# Nanobody design against a Burkholderiaceae DUF3717 domain-containing protein

Target, the DUF3717 domain-containing protein: MPSDTYSISELEIAINYWRERFPSRGDELALCPEASALATLYASMIVHAQQTFSFQEQNGRVRAALDAAYEVLQR

Starting nanobody, numbered sequentially along the chain: QVQLVETGGGLVQPGGSLRLSCTASGFTISGNHMTWYRQAPGKQRELVAVINPDGSSANYTDSVRGRFTISRDNTKNMVYLQMNSLKPEDTAVYYCNVLFKDSWGQGTQVTVSS

Modelled complex:
């Protein structure tokens, strides 16, 4: 049974999954919507020195992006 | 070529205010999380504020929350940091950047001293 608790490292892995699937190019640095939603959470964790987060507490966009990444990556 | 130029720093008394500006060139900031970092002498550079691509969400470290406000103007390709109620411990070189980029400009010096 997968844990409800994600580490910041697991979030980084999910962000990189989406960045590799939809890479930015040239002078366009923009992230895809999934990577962008996860990056907002990531930035919040960094500024608050937070190492973990609860999946159930996140909004639906974050939860869907994590689920889709980890369905492929096998958590 | 990607460039970020910080301006607006200076010497200010405790309790004073400054507004920092960041002008980006060589890319559009639209679609990017924009950040402000600071680095005090002898310390590591620390992230103090971040704003999401459309400006609807901003996050701050506890030490600056309520005193600093990050904002952006995507039409002018600029990012700002409004700094109020400044304290001596805010003394640092301030840098703006794009989240996940490791290329830095010169920064702008902020000195808070009586």

All structures and outcomes here are computed rather than measured, with effects on binding inferred from models of the complex.

## CDR1, CDR2 and the target's loop

The binder's N32, in CDR1, rests on target L29, and its V50, in CDR2, on target A43. What does N32L/V50P do?

Result: The pair is predicted to be very helpful and becomes the parent, the design on which further swaps are made. L32 adds contact with target A30, and P50 spans target A43 and V47. Both extend nonpolar contact, but this design cannot divide the credit.

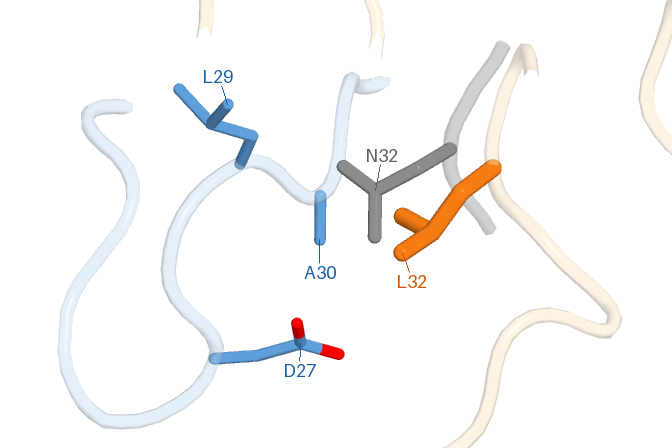
N32L beside target D27, L29 and A30, with the old side chain gray, the new one orange and target residues blue. Dashes in these pictures mark polar contacts in a single prediction; a bond that most other predictions lack is treated as absent in the text.

Neither I29 nor G31 in the binder's CDR1 makes steady contact with the target. Can I29V/G31S matter?

Result: It is computed to be favorable, and both swaps carry forward. S31 only grazes target A30, V29 stays off the target, and binder T61 regains a contact with target V47. So little new contact suggests an effect on loop shape.

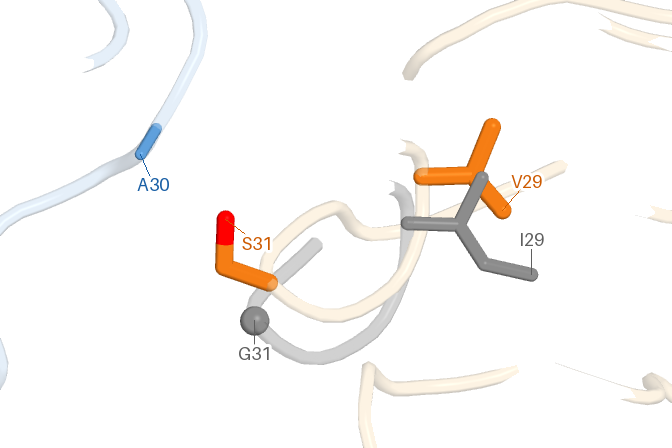
G31S and I29V, shown with target A30.

Binder L32 now lies against target L29 and A30. What if L32N restores the asparagine?

Result: The reversal is predicted to be helpful and gives the new parent. N32 keeps the L29 contact and hydrogen bonds to the backbone of A30, while binder H33 trades its hydrogen bond with the side chain of target T40 for one with that of S36. An amide seems to suit this loop's exposed backbone, which hints that V50P drove the first gain.

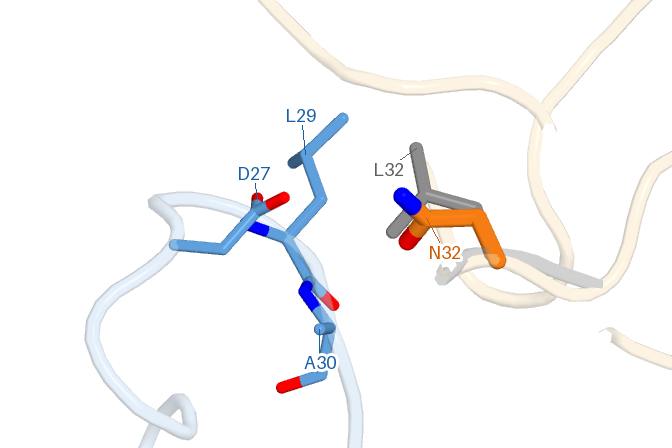
L32N with target D27, L29 and A30.

## CDR3 and CDR1

L99, in the binder's CDR3, only brushes target A39 and A43. How does L99D fare?

Result: The prediction is that it is very harmful, so the parent stays. D99 touches target L31 and its backbone hydrogen bonds to target R19, but binder N32 loses its L29 packing and its bond to A30. A charge near this nonpolar patch may push the binder into a poorer fit.

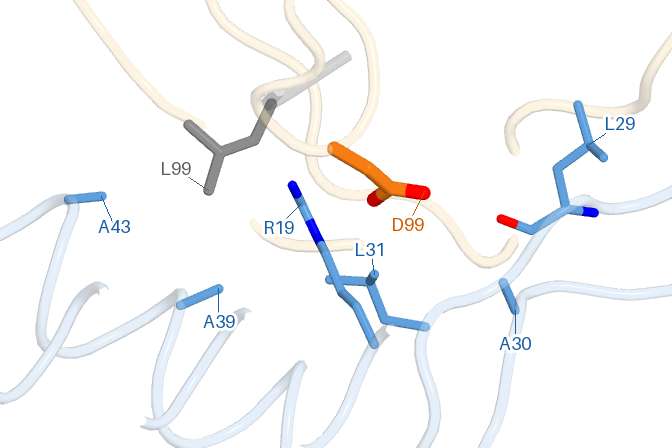
L99D among target R19, L29, A30, L31, A39 and A43.

Binder T28, in CDR1, has no lasting contact with the target. What comes of T28Y?

Result: The swap is predicted to be harmless, with no real gain, and is not kept. Y28 finds no steady partner either, so the ring probably points into solvent.

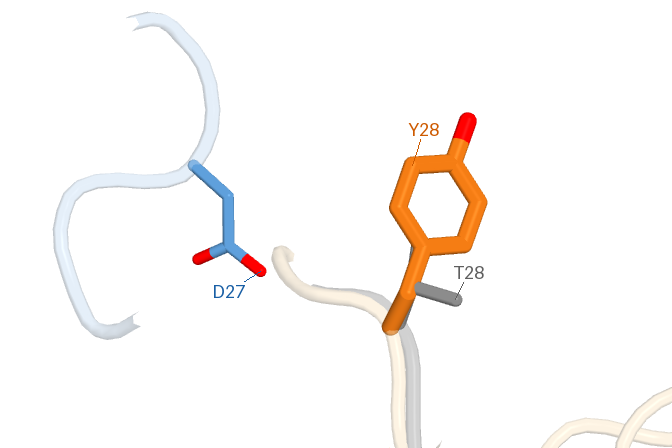
T28Y near target D27.

Next to the lightly engaged L99, binder F100 nestles among target I15, R19, L31, A39 and Y42. What about L99I/F100L?

Result: This combination is computed to be strongly unfavorable and is dropped. I99 meets target Y42 and A43, while L100 touches E12, I15 and Y42 but gives up R19, L31 and A39. Leucine may fill the pocket less well, though either swap could contribute.

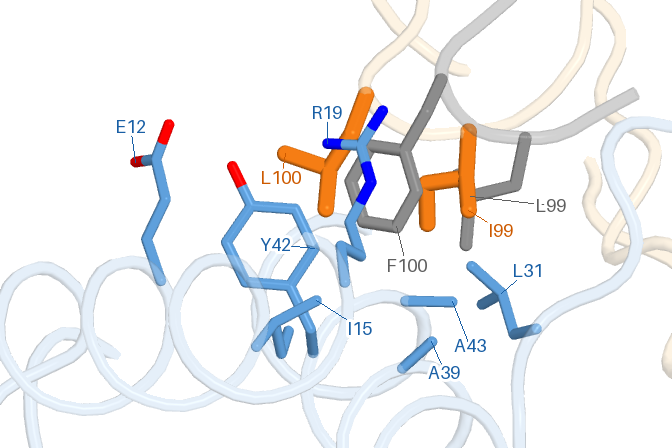
L99I/F100L with target E12, I15, R19, L31, A39, Y42 and A43.

Binder F27, in CDR1, leans on target L29, and F100 occupies the pocket around target Y42. How do the larger aromatics of F27Y/F100W behave?

Result: Together they are predicted to be very harmful, and neither is kept. Y27 shifts from L29 to target D27, and binder V2 also leaves L29. W100 retains the pocket contacts except A39. Uncovering L29 is a plausible cost, but tryptophan's share is unknown.

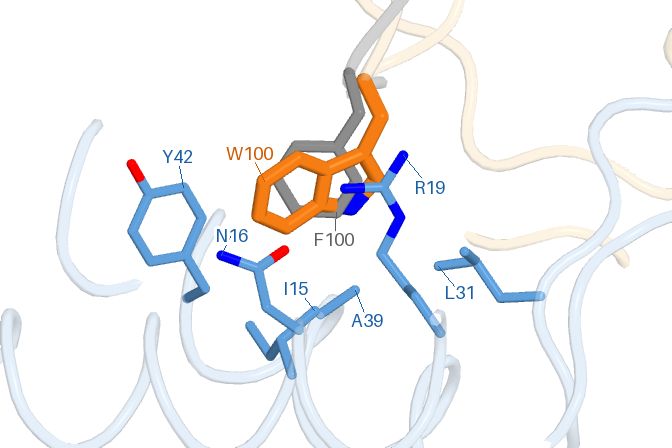
F100W with target I15, N16, R19, L31, A39 and Y42.

## The target's helical face

Binder N52, in CDR2, sits against target T40, while T28 has no steady partner. What follows from T28N/N52Q?

Result: A strongly unfavorable change is computed, leaving the parent in place. N28 stays free and Q52 still touches T40, but binder H33 exchanges its S36 side-chain bond for one to T40. Since position 28 accepted tyrosine, the longer Q52 is the likelier cause, though it is not isolated.

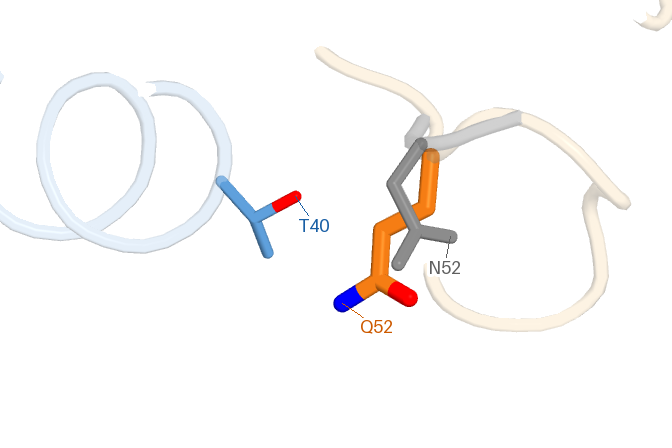
N52Q beside target T40.

S57, also in the binder's CDR2, just skims target T40. What does S57Y bring?

Result: It is predicted to be harmful and is set aside. Y57 does settle on T40, but binder N59 lets go of target H48, touches V47 and trades packing on S44 for a hydrogen bond. The ring may gain its contact at a neighbor's expense.

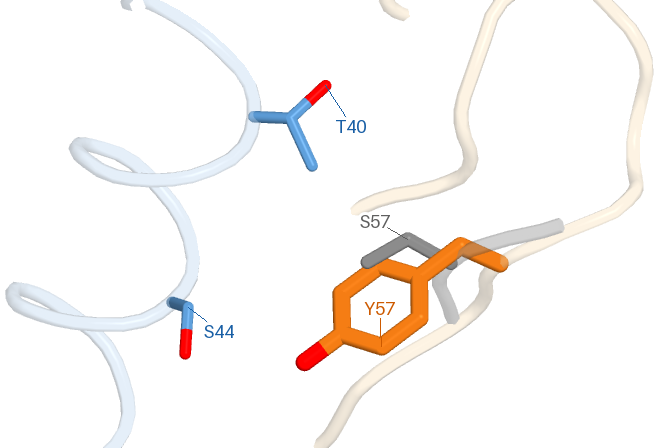
S57Y with target T40 and S44.

Binder S31 lightly touches target A30, and P50 covers target A43 and V47. How does S31K/P50L compare?

Result: The pair is computed to be highly unfavorable, so it goes no further. K31 still only grazes A30, and L50 keeps A43 but loses V47. Like the original valine, leucine misses the second contact, suggesting that proline's compact ring fits here, though lysine may share the blame.

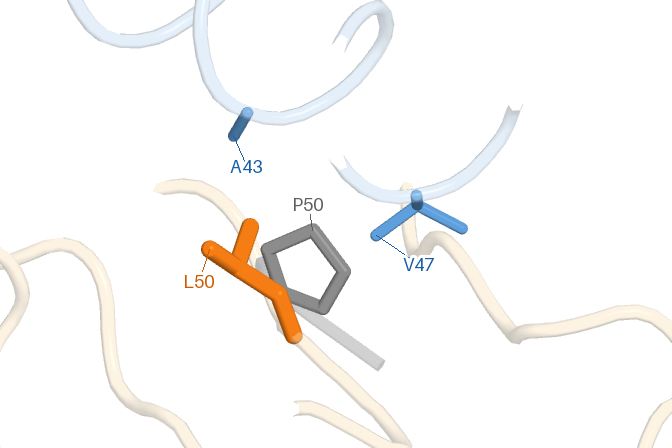
P50L facing target A43 and V47.

The parent's F100 contacts target I15, R19, L31, A39 and Y42. What does F100L do alone?

Result: Alone, it is predicted to be harmful and is not adopted. L100 holds only R19 and Y42, so the broad, flat phenyl ring probably bridges the pocket better. The loss is smaller than with L99I/F100L, implying that I99 added a cost.

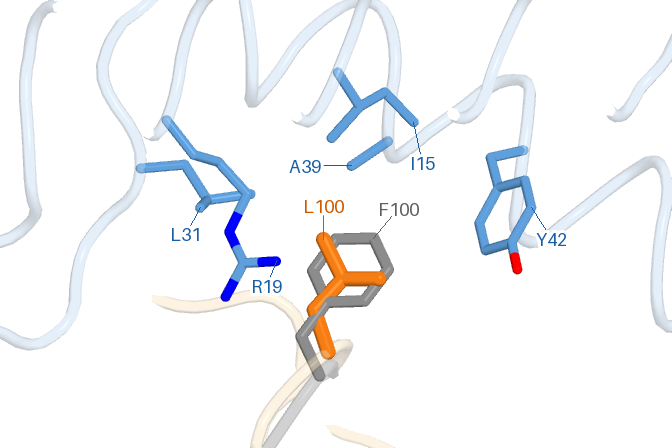
F100L with target I15, R19, L31, A39 and Y42.

Binder N59, in CDR2, lies on target S44 and H48, and L99 brushes target A39 and A43. What happens with N59G/L99F?

Result: This design is computed to be very unfavorable and is discarded. F99 presses on A39, Y42 and A43, but G59 has no steady contact, and binder L47 slips off target V47. Lost support at that end of the helix, crowding by F99, or both may be responsible.

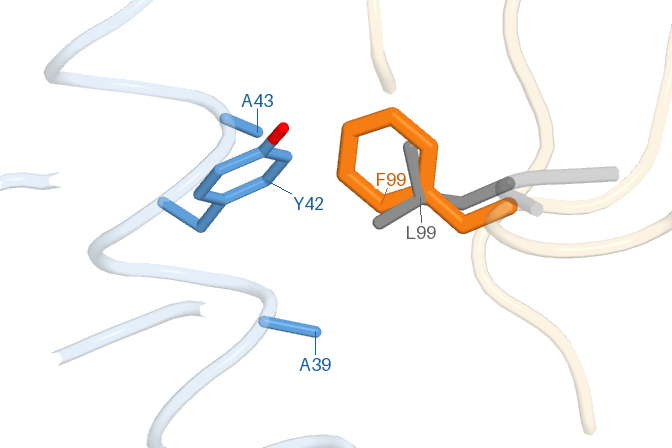
L99F with target A39, Y42 and A43.

Take the same binder residues, N59 on target S44 and H48 and L99 near target A39 and A43. What of N59Y/L99Q?

Result: These swaps are predicted to be very harmful, and the parent stands. Y59 touches T40 and S44 but leaves H48, while Q99 hydrogen bonds to the backbone of A39. That bond may not repay placing a polar group beside a nonpolar patch, but the two effects cannot be separated.

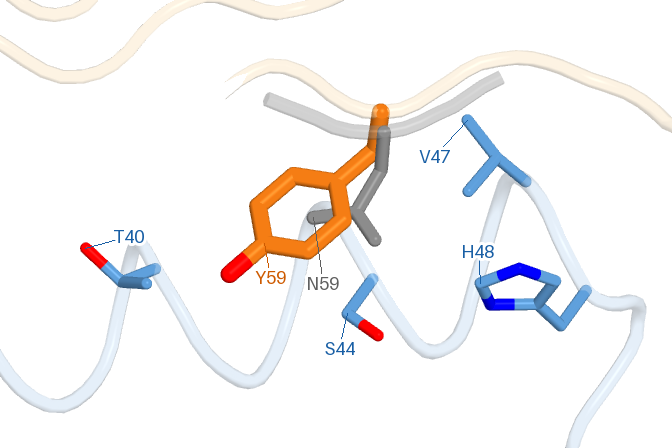
N59Y with target T40, S44, V47 and H48.

## CDR1 and the surrounding loops

Binder F27 rests on target L29. How much does the single hydroxyl added by F27Y matter?

Result: The swap is computed to be strongly unfavorable and is left out. Y27 moves onto target E28 and hydrogen bonds to the L29 backbone, while binder V2 loses L29 and N32 shifts its bond from A30 to L29. The hydroxyl seems to pull the ring from its nonpolar seat, which could also account for the F27Y/F100W outcome.

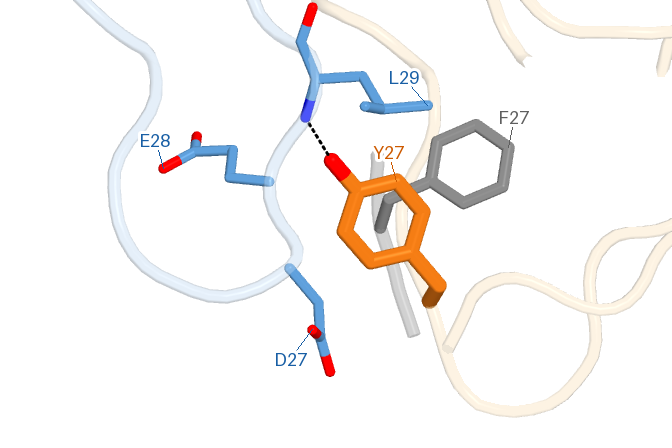
F27Y with target D27, E28 and L29.

Binder N32 touches target L29 and bonds to the A30 backbone, whereas T28 makes no steady contact. Where does T28L/N32Q lead?

Result: It is predicted to be very harmful and is not carried forward. L28 remains unengaged, and Q32 keeps L29 but loses the hydrogen bond. An extra methylene probably misplaces the amide, although L28 is not tested alone.

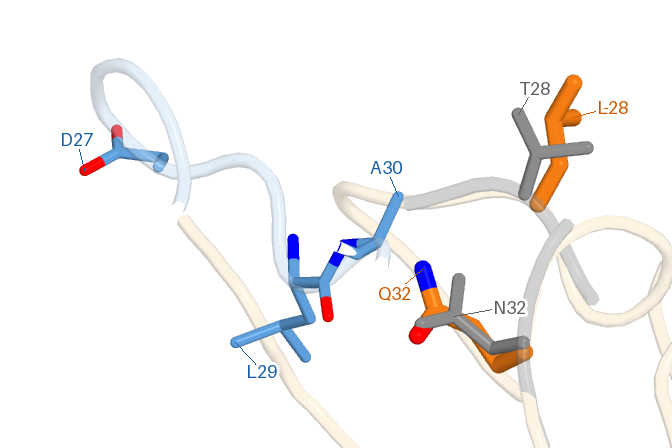
N32Q and T28L with target D27, L29 and A30.

Binder F27 covers target L29, and S57 skims target T40. What do the positive charges of F27K/S57R do?

Result: They are computed to be highly unfavorable, and the parent is retained. The model cannot place the binder reliably, so there are no new contacts to interpret. Losing the nonpolar ring at 27 is one possible cause.

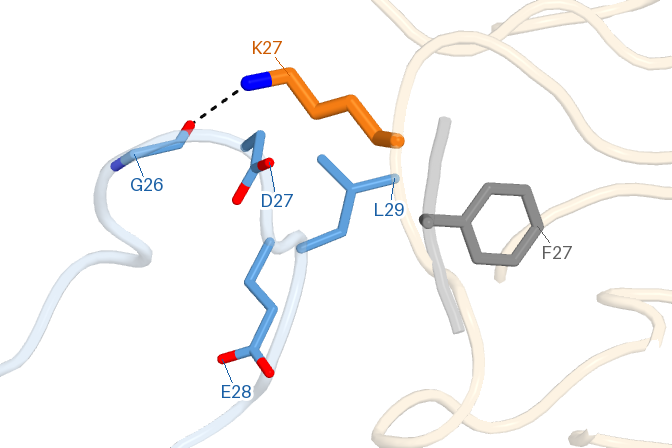
F27K with target G26, D27, E28 and L29.

Binder N52 meets target T40, and L99 is in slight contact with target A39 and A43. How does N52Q/L99V turn out?

Result: The pair is predicted to be very harmful and is dropped. The binding arrangement is again too uncertain to read. Both positions appeared in earlier unfavorable designs, so neither swap can be singled out.

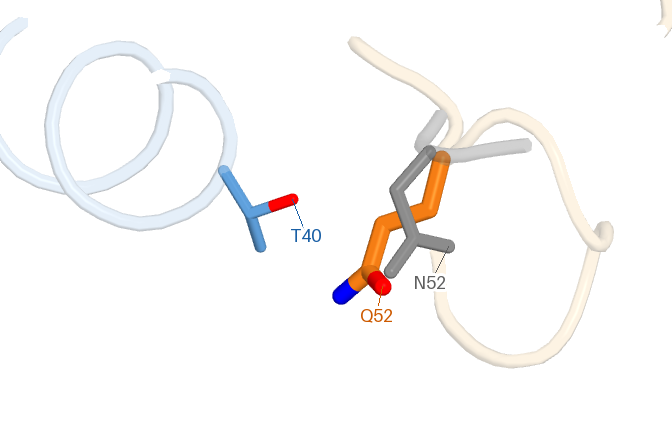
N52Q shown with target T40.

P53, in the binder's CDR2, makes only glancing contact with target S36. What is the effect of P53A?

Result: It is computed to be strongly unfavorable, so proline stays. A53 grazes S36 in the same way, and the contacts do not explain the loss. Proline's rigid backbone may help hold CDR2 in shape.

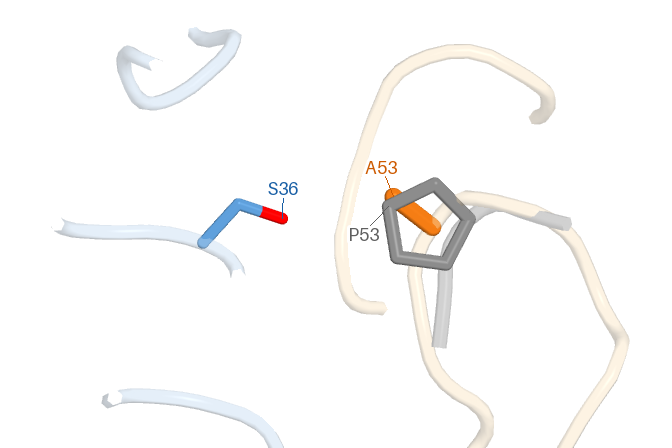
P53A beside target S36.

## What this target wants

The best design overall carries I29V/G31S/V50P, with N32 restored. It is predicted to be far more favorable than the start, and its interface is modelled with confidence.

Its sequence: QVQLVETGGGLVQPGGSLRLSCTASGFTVSSNHMTWYRQAPGKQRELVAPINPDGSSANYTDSVRGRFTISRDNTKNMVYLQMNSLKPEDTAVYYCNVLFKDSWGQGTQVTVSS

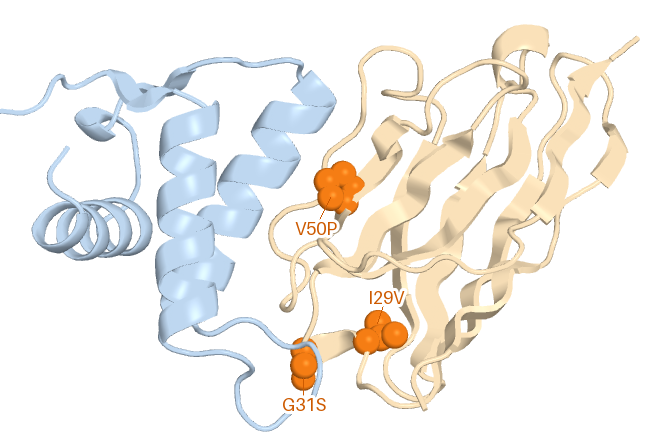
The whole final complex, with the target pale blue, the binder pale orange and side chains that differ from the start as orange spheres.

The predictions favor nonpolar cover at three places. Binder F100 fills the pocket of target I15, R19, L31, A39 and Y42, where leucine does worse. Binder F27, joined by V2 and V98, covers target L29 and is best left without a hydroxyl. Binder P50, L47 and T61 cover the helical patch of target A43, I46 and V47.

Between these, the models favor compact polar side chains: binder N32 bonding to the target's A30 backbone, N52 on T40, and N59 on S44 and H48. Binder H33 is never swapped, but its bond to the target's S36 side chain disappears in many unfavorable designs.

The predictions argue against longer amides at binder positions 32 and 52, though these were tried only in pairs, and against tyrosine at 57 or aspartate at 99. They also favor keeping P53 and L99, lightly as these touch the target, since an extra contact or hydrogen bond is no guarantee of a better fit.